# A nanobody against the charged and aromatic face of a YopX domain protein

A surface that mixes charged groups with aromatic rings poses two problems at once. A binder must cover the rings with nonpolar surface, yet offer polar partners to any charges that it separates from water. The target here, an archaeal YopX protein domain-containing protein, presents such a surface across several strands and loops.

Target sequence: MNKLKFRAHIKHLDLTWYVDRINFDTQEVVFIYQTYFTQGGEYIFKFGEVEIMQFIGLKDKDDIEIYEGDIIRTQIKIDGNDTFEIKYEESVGMFIGKPHKRDGEAFMFSMMKAGLPRPKNIQIEIIGDIYSQD

Starting nanobody (VHH): QVQLVEYGGGSVQAGGYLRLSCVASGSSIFGYIMGWYRQAPGKERELVASITSYGVADYADSVKGRFTISRDNAKNTVYLQMNSLKPEDTAVYYCAAAKERYFDFAYWGQGTQVTVSS

Modelled complex:
């Protein structure tokens, strides 16, 4: 239940924010966008207006929640890469890190738990997402 | 953990301008809401500006139209451009960070003094 969290990119505004709720009957995403000084209002967009990104159930080294579309940096290189885009990989039914800069081996979160020979304190860090990278 | 250091404080005459910088290390500032607080002698620390990872800024009424917060995630740096300075802007200015989504500022710099003389 606490793992059902979403972020969405609103295409025509070039803005990404956290989803308050999803209405599947109306195919709408609802945001409560607020600032520190101003209580926010509800903003409603159709599914076709947004790209929805799921929380993957994991956090980075600073306890920041990792979402689909995030760009992460790993502590060590994997096949020469240390930056990866978080994507859902249908063939294995899980979120993985696809190399961000150049082709190579994917970062698999199972590598941290499956008893593979890895450094004990591997850290991952969110450094951006696919909508904020230049 | 993210560590923050402020630069650019100083003394200026009323009507002048200053630009503060906050350089972060230890972590990327992406995923953090960044803010500038100030504290005048004998007063409580107050937020004057905040900015989200995606560049959405917000300001206290007392500085609206005069101050501009910005961020450069590639340089891991946050700025506060302070124009039309008034003596009541005299304070120690602190850079602060909160995890994105929550305005719970938990990481702080040591502060930089800004003094505005009439």
């Amino acid at each position: 239940m606490n793992k059902l969290k979403f972020r969405a990119h609103i295409k025509h505004l070039d803005l990404t924010w956290y989803v308050d709720r999803i209405n599947f009957d109306t195919q709408e995403v609802v945001f409560i966008y607020q600032t520190y000084f101003t209580q926010g209002g509800e903003y409603i967009f159709k599914f076709g207006e947004v790209e929805i990104m799921q929380f993957i159930g994991l956090k980075d080294k600073d306890d920041i929640e990792i979402y689909e579309g995030d760009i992460i940096r790993t502590q060590i290189k994997i096949d020469g890469n240390d930056t990866f885009e978080i994507k859902y990989e249908e063939s294995v039914g899980m979120f993985i890190g696809k190399p961000h800069k150049r082709d190579g081996e994917a970062f698999m979160f199972s590598m941290m738990k499956a008893g593979l020979p890895r450094p004990k304190n591997i850290q991952i860090e969110i450094i951006g997402d696919i909508y904020s990278q230049d | 953990q993210v560590q923050l250091v402020e630069y650019g404080g100083g003394s200026v005459q009323a009507g002048g301008y200053l630009r503060l910088s906050c350089v972060a290390s230890g972590s990327s500032i992406f995923g953090y809401i960044m803010g500038w607080y100030r504290q005048a002698p004998g007063k409580e620390r107050e937020l004057v500006a905040s900015i989200t990872s995606y560049g959405v800024a917000d300001y206290a009424d007392s500085v609206k139209g005069r101050f501009t917060i910005s961020r450069d995630n590639a340089k891991n740096t946050v700025y506060l451009q302070m124009n039309s300075l008034k003596p009541e802007d005299t304070a120690v200015y602190y850079c602060a960070a909160a995890k994105e989504r929550y305005f719970d500022f938990a990481y702080w710099g040591q502060g930089t003094q800004v003094t505005v003389s009439s």

All structures and binding changes described here are computed predictions, not experimental observations. Each candidate is made from the best design so far, the incumbent, and compared with it. Edits always refer to the binder, and numbering runs sequentially along each chain, without an antibody scheme.

## CDR2 and CDR3 around the aromatic loop

With R101E/F103W, the binder is predicted to bind the target far less tightly. In the starting design, binder R101 rests on target Y18, forms a salt bridge with E65 and hydrogen-bonds to Y67, although it lies near the target's positive K5. Binder F103 covers target loop residues T35 and Y36. The candidate has no reliable modelled pose, so the effects of charge reversal and a larger ring cannot be separated. The starting design stays.

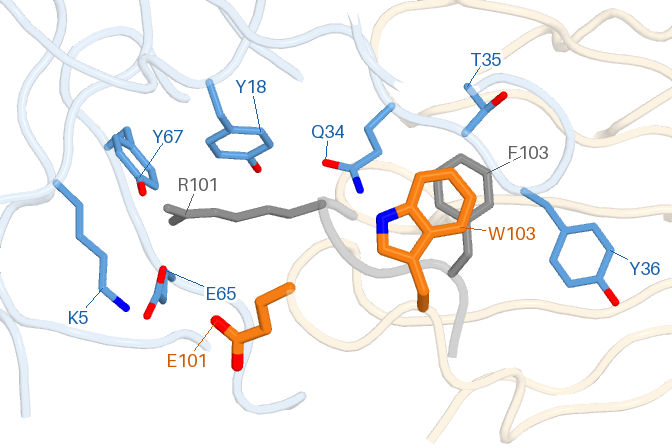
R101E/F103W beside target Y18, T35, Y36, E65 and Y67, with old side chains gray, new ones orange and target residues blue. Only one of the repeated predictions is pictured each time, with dashes for its possible hydrogen bonds; the text follows the consensus of the predictions, so the two can differ.

Predicted binding after D58Q/F103W is greatly reduced. Binder D58 lies against target T35 and F37, hydrogen-bonding to T35 and the F37 backbone. A longer, neutral glutamine may fit this loop poorly, but the candidate cannot be placed with confidence, and F103W, shared with the previous candidate, could also be responsible. Neither edit is kept.

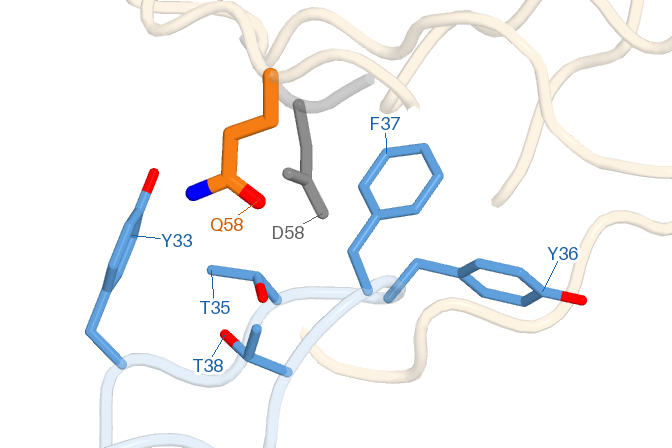
D58Q beside target T35, Y36, F37 and T38.

Once T52L/Y59L is introduced, the design is predicted to be neither a tighter nor a weaker binder. Leucine 52 keeps threonine's contact with target W17 and also reaches Y33, while binder position 59 only grazes target F37 with either side chain. Binder I33, S50 and F103 gain contacts with target Y36. These additions bring no evident benefit, and the incumbent stands.

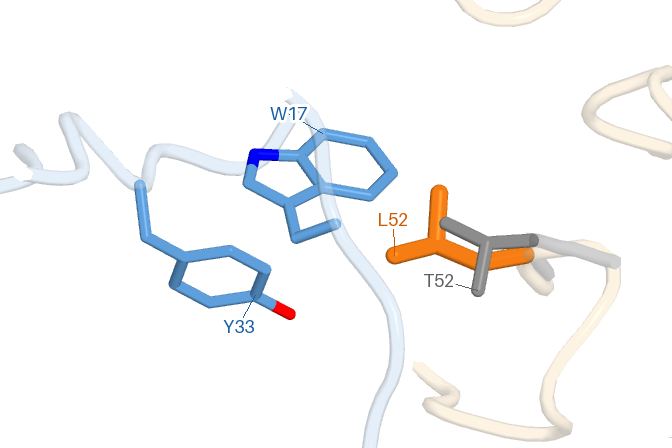
T52L beside target W17 and Y33.

## CDR1 and CDR3 at the charged patch

With G31R/F103W, the binder is expected to bind far more tightly. Where glycine only brushed target I64, binder R31 packs against I64 and R7 and forms a salt bridge with target D70. Its proximity to the positive R7 may be offset by a new salt bridge between that target residue and binder E100. Binder W103 covers target T35 and Y36 as phenylalanine did. The contacts suggest a larger role for arginine, but neither edit is tested alone. Both enter the new incumbent.

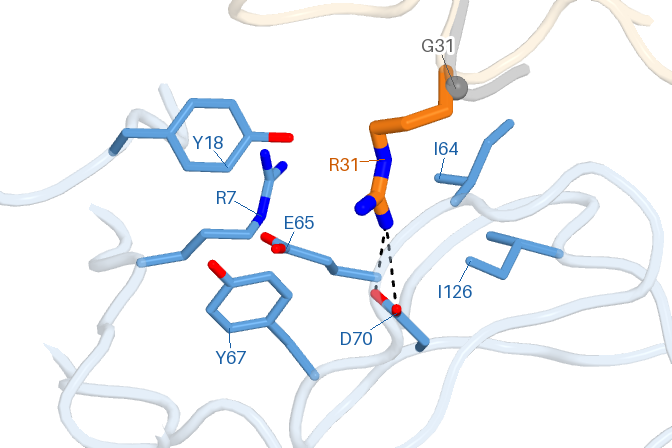
G31R beside target R7, I64 and D70.

Modelled binding after R31Y/D58N falls sharply. Tyrosine cannot preserve the salt bridge to target D70, and asparagine removes the charge beside target T35 and F37 while keeping roughly the same shape. Either loss could matter, and there is no dependable pose to distinguish them. The incumbent retains R31 and D58.

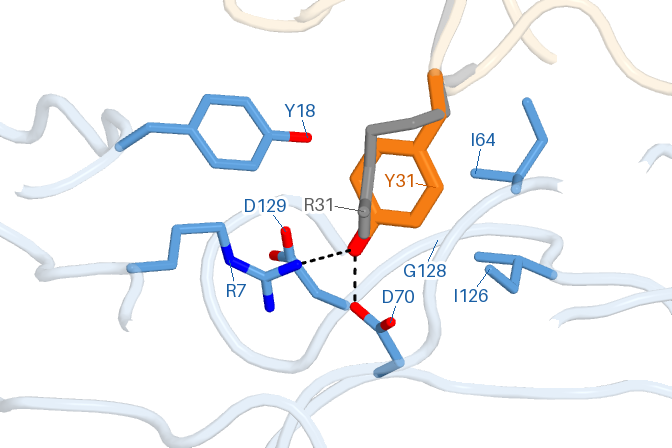
R31Y beside target R7, I64 and D70.

Once R101E/Y102G is introduced, the design becomes a tighter binder in the prediction, and both edits are carried forward. In the preceding incumbent, binder R101 only packs against target Y18, having lost its original polar contacts. Glutamate keeps that packing, despite approaching the target's like-charged E65. Binder Y102 scarcely met E65, and glycine makes no lasting contact.

Elsewhere, binder R31 gains a hydrogen bond to the target E65 backbone, and binder Y54 gains packing on target D14 and D129. Glycine may let CDR3 settle differently. R101E and F103W, unfavorable together in the starting design, now coexist, so their effect appears to depend on the surrounding sequence.

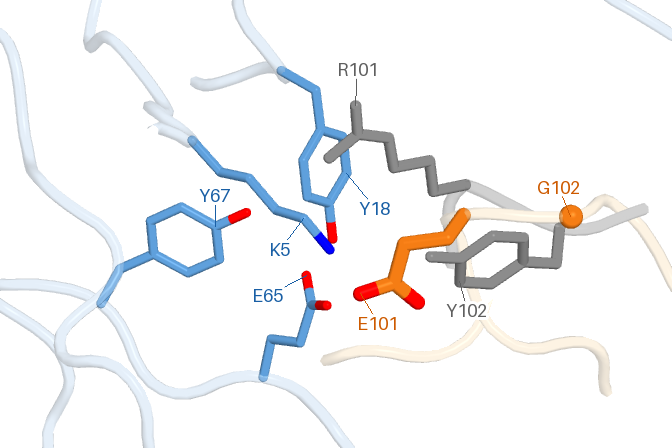
R101E/Y102G beside target K5, Y18, E65 and Y67.

## The strand surfaces and their bordering loops

With G26P/Y32L/Y54M, the binder is predicted to bind much less tightly. Binder Y54 lies against target D14, L15, T16, D129 and S132, hydrogen-bonding to T16 and D129; methionine merely packs on T16 and W17. Proline 26 loses the backbone hydrogen bond to target K61, and leucine 32 hardly reaches target I64, where tyrosine had packed. Every edited site gives something up, so the loss cannot be assigned to one. The candidate is set aside.

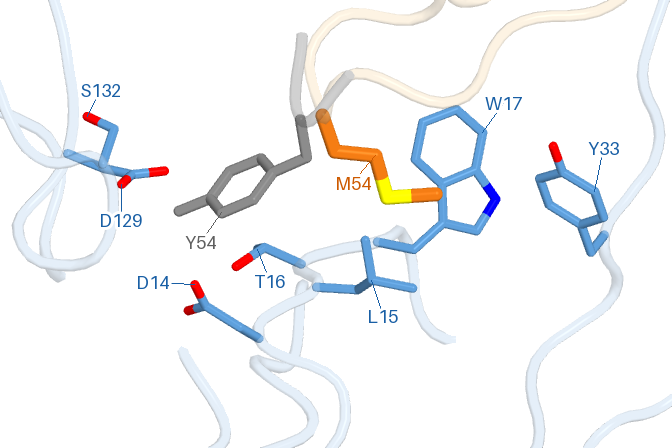
Y54M beside target D14, T16, W17 and D129.

Computed binding after V56I/A106D is essentially unchanged. The extra carbon of isoleucine 56 adds target L15 to valine's contact with Y33, while binder position 106 has no stable contact before or after. The additional nonpolar packing is apparently insufficient to displace the incumbent.

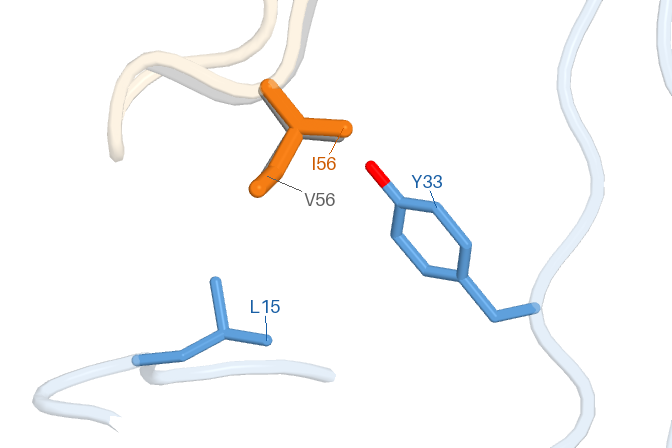
V56I beside target L15 and Y33.

Once D58R/E100N is introduced, the design becomes a far weaker predicted binder. Arginine puts a long, positive side chain where binder D58 hydrogen-bonds to target T35 and F37. Asparagine removes the charge of binder E100, which pairs with target R7, rests on W17 and Y18, and hydrogen-bonds to Y18. Both edits plausibly disrupt polar contacts, though no trustworthy pose shows how. Neither is retained.

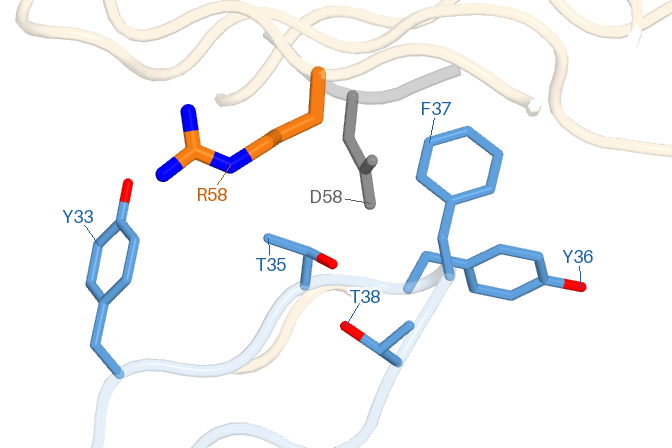
D58R beside target T35, F37 and T38.

With S28E/Y32W, the binder is expected to bind less tightly. Glutamate 28 preserves serine's backbone hydrogen bond to target E125 and its packing on E125 and I127. It gains a salt bridge to target R73, but brings negative charge close to E125. Tryptophan 32 adds target D62 to the existing I64 contact. Farther away, binder D58 gains a hydrogen bond to the target T38 backbone, binder Y54 loses its bond to target T16, and binder E101 leaves target Y18. Repulsion and these losses may outweigh the gains, and the incumbent stays.

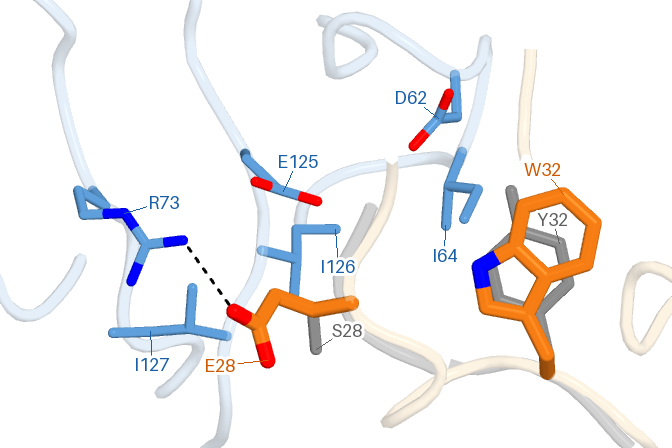
S28E/Y32W beside target D62, I64, R73 and E125.

## CDR2 and the inner positions of CDR1

Predicted binding after I29L/M34S/T52P is reduced. Binder positions 29 and 34 make no persistent target contact in either form, whereas proline 52 loses threonine's packing on target W17. Nearby, binder Y54 exchanges its packing on target D14 and L15 and its hydrogen bond to T16 for contacts with R7. Proline may reshape CDR2, although indirect effects of the other edits cannot be excluded. The candidate is not adopted.

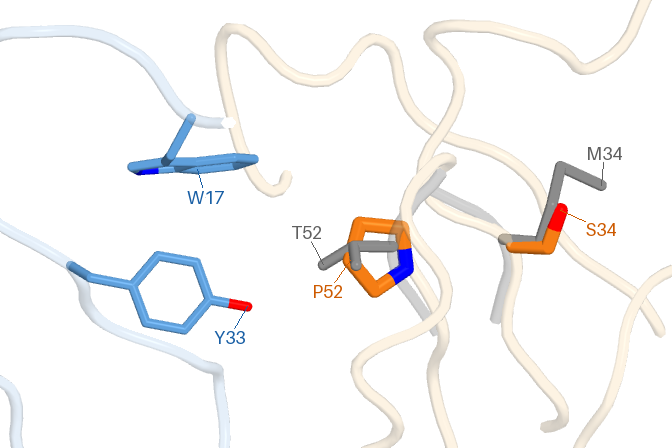
T52P and M34S, shown with target W17 and Y33.

Once M34S/V56I/A106D is introduced, the design becomes a tighter modelled binder and the new incumbent. Isoleucine 56 again reaches target L15 as well as Y33, and binder positions 34 and 106 remain without steady contacts. Binder I33 and S50 gain packing on target Y36, and binder E101 on target E65. Meanwhile, binder F30 leaves target I126, and binder E100 loses its hydrogen bond to target Y18.

Because V56I/A106D was neutral on the same incumbent, M34S makes the difference in this combination. It may shift how the loops sit, though no direct contact explains the gain, and the same edit brought no net benefit alongside I29L/T52P.

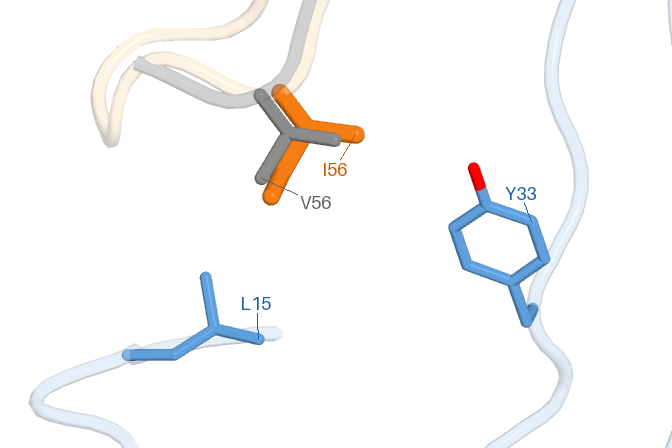
V56I beside target L15 and Y33.

## Polar contacts across the three CDRs

With S27I/S28F/I56T, the binder is predicted to bind far less tightly. Binder S27 hydrogen-bonds to target K61 and D62, and isoleucine lacks its hydroxyl. Phenylalanine adds bulk where binder S28 lies on target I127 and bonds through its backbone to E125. Threonine 56 offers less nonpolar surface to target L15 and Y33. Without a credible pose, these remain possible causes only. The incumbent is unchanged.

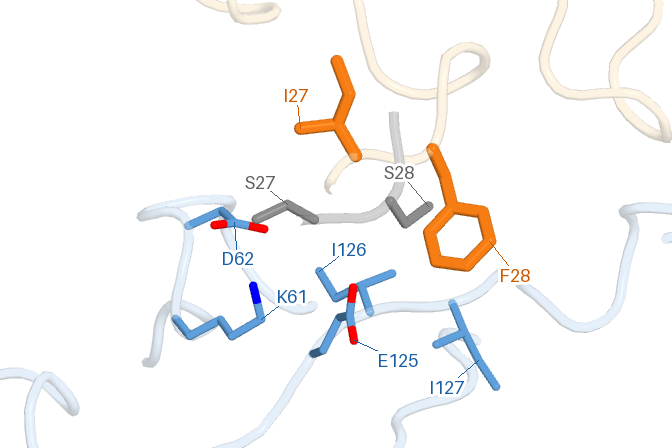
S27I and S28F beside target K61, D62, E125 and I127.

Computed binding after S28G/Y54T/D58T is greatly reduced, and no well-defined complex emerges. Glycine removes the side chain beside target I127, and threonine 54 is probably too short to span target T16 and D129 as tyrosine does. Threonine 58 replaces an aspartate that now hydrogen-bonds to target T35 and T38. The separate costs are unknown, and all three edits are dropped.

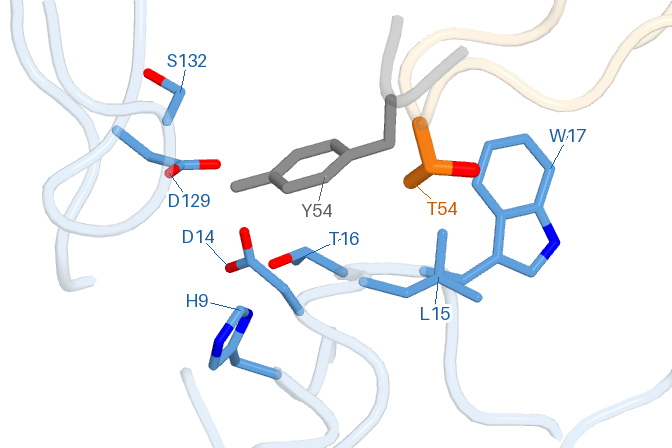
Y54T laid onto the earlier design's pose, beside target D14, T16, D129 and S132.

Once E100L/F105L is introduced, the design is expected to become a much weaker binder. Leucine 100 still rests on target Y18, but loses the salt bridge to R7 and the packing on W17. Leucine 105 loses phenylalanine's contact with target Y36, from which binder I33 and S50 also withdraw. A new salt bridge between binder R31 and target D129 apparently cannot compensate, so the incumbent remains.

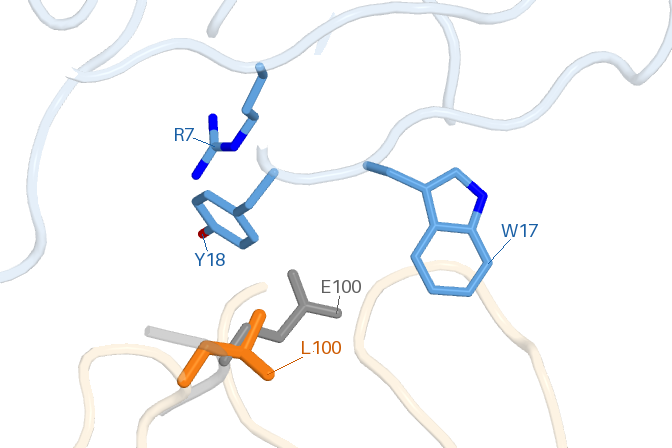
E100L beside target R7, W17 and Y18.

With D58H/E101D, the binder is predicted to bind far less tightly. Histidine 58 rests on target T38, without aspartate's hydrogen bonds or its packing on T35 and F37. Aspartate 101, one carbon shorter than glutamate, loses the packing on target Y18 and E65 and the bond to the E65 backbone, yet stays near that residue's negative charge. It thus seems to keep the repulsion without the compensating contacts. Binder I33, L47 and S50 also lose target Y36, and neither edit is kept.

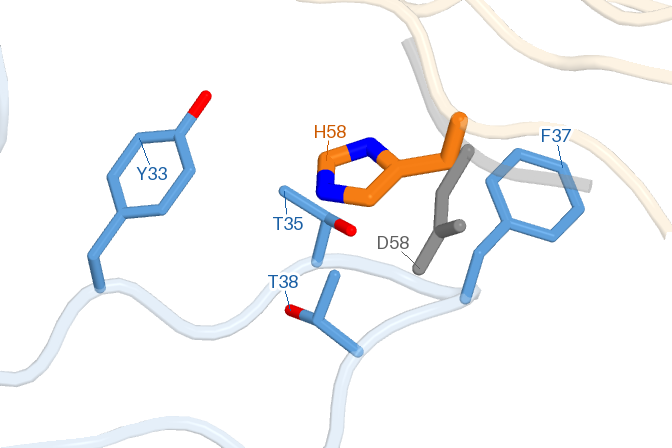
D58H beside target T35, F37 and T38.

## The interface as a whole

The best design overall carries G31R/M34S/V56I/R101E/Y102G/F103W/A106D. It is predicted to bind far more tightly than the starting nanobody, and its interface is modelled with confidence.

Final sequence: QVQLVEYGGGSVQAGGYLRLSCVASGSSIFRYISGWYRQAPGKERELVASITSYGIADYADSVKGRFTISRDNAKNTVYLQMNSLKPEDTAVYYCAAAKEEGWDFDYWGQGTQVTVSS

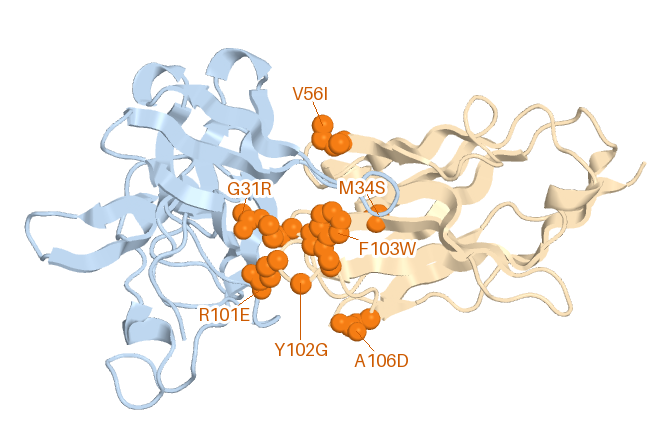
The whole final complex, with the target pale blue, the binder pale orange and side chains that differ from the start as orange spheres.

At the charged patch, the predictions favor complementary charges with sufficient reach: binder R31 for target D70, and binder E100 for target R7. Binder E101, accompanied by G102, is long enough to pack on target Y18 and E65. On the strands, they favor a hydrogen-bonding aromatic at binder position 54, with F30 and I56 supplying nonpolar packing. Small serines at binder positions 27 and 28 suit the approach to target K61, D62 and E125.

At the aromatic loop, the predictions favor the short carboxylate of binder D58 for target T35 and T38, with binder I33, L47, W103 and F105 around target Y36. Every candidate that replaces D58 fares far worse, although each also carries another edit. Away from direct contact, binder S34 helps in the company of I56 and D106.

With the same caution about combined edits, the predictions argue against removing the binder's charges at 31, 58 or 100, losing its rings at 54 or 105, enlarging 27 or 28, shortening E101, or placing proline at 26 or 52. They favor designs that add packing while preserving the main polar anchors, since extra contact alone does not reliably improve modelled binding.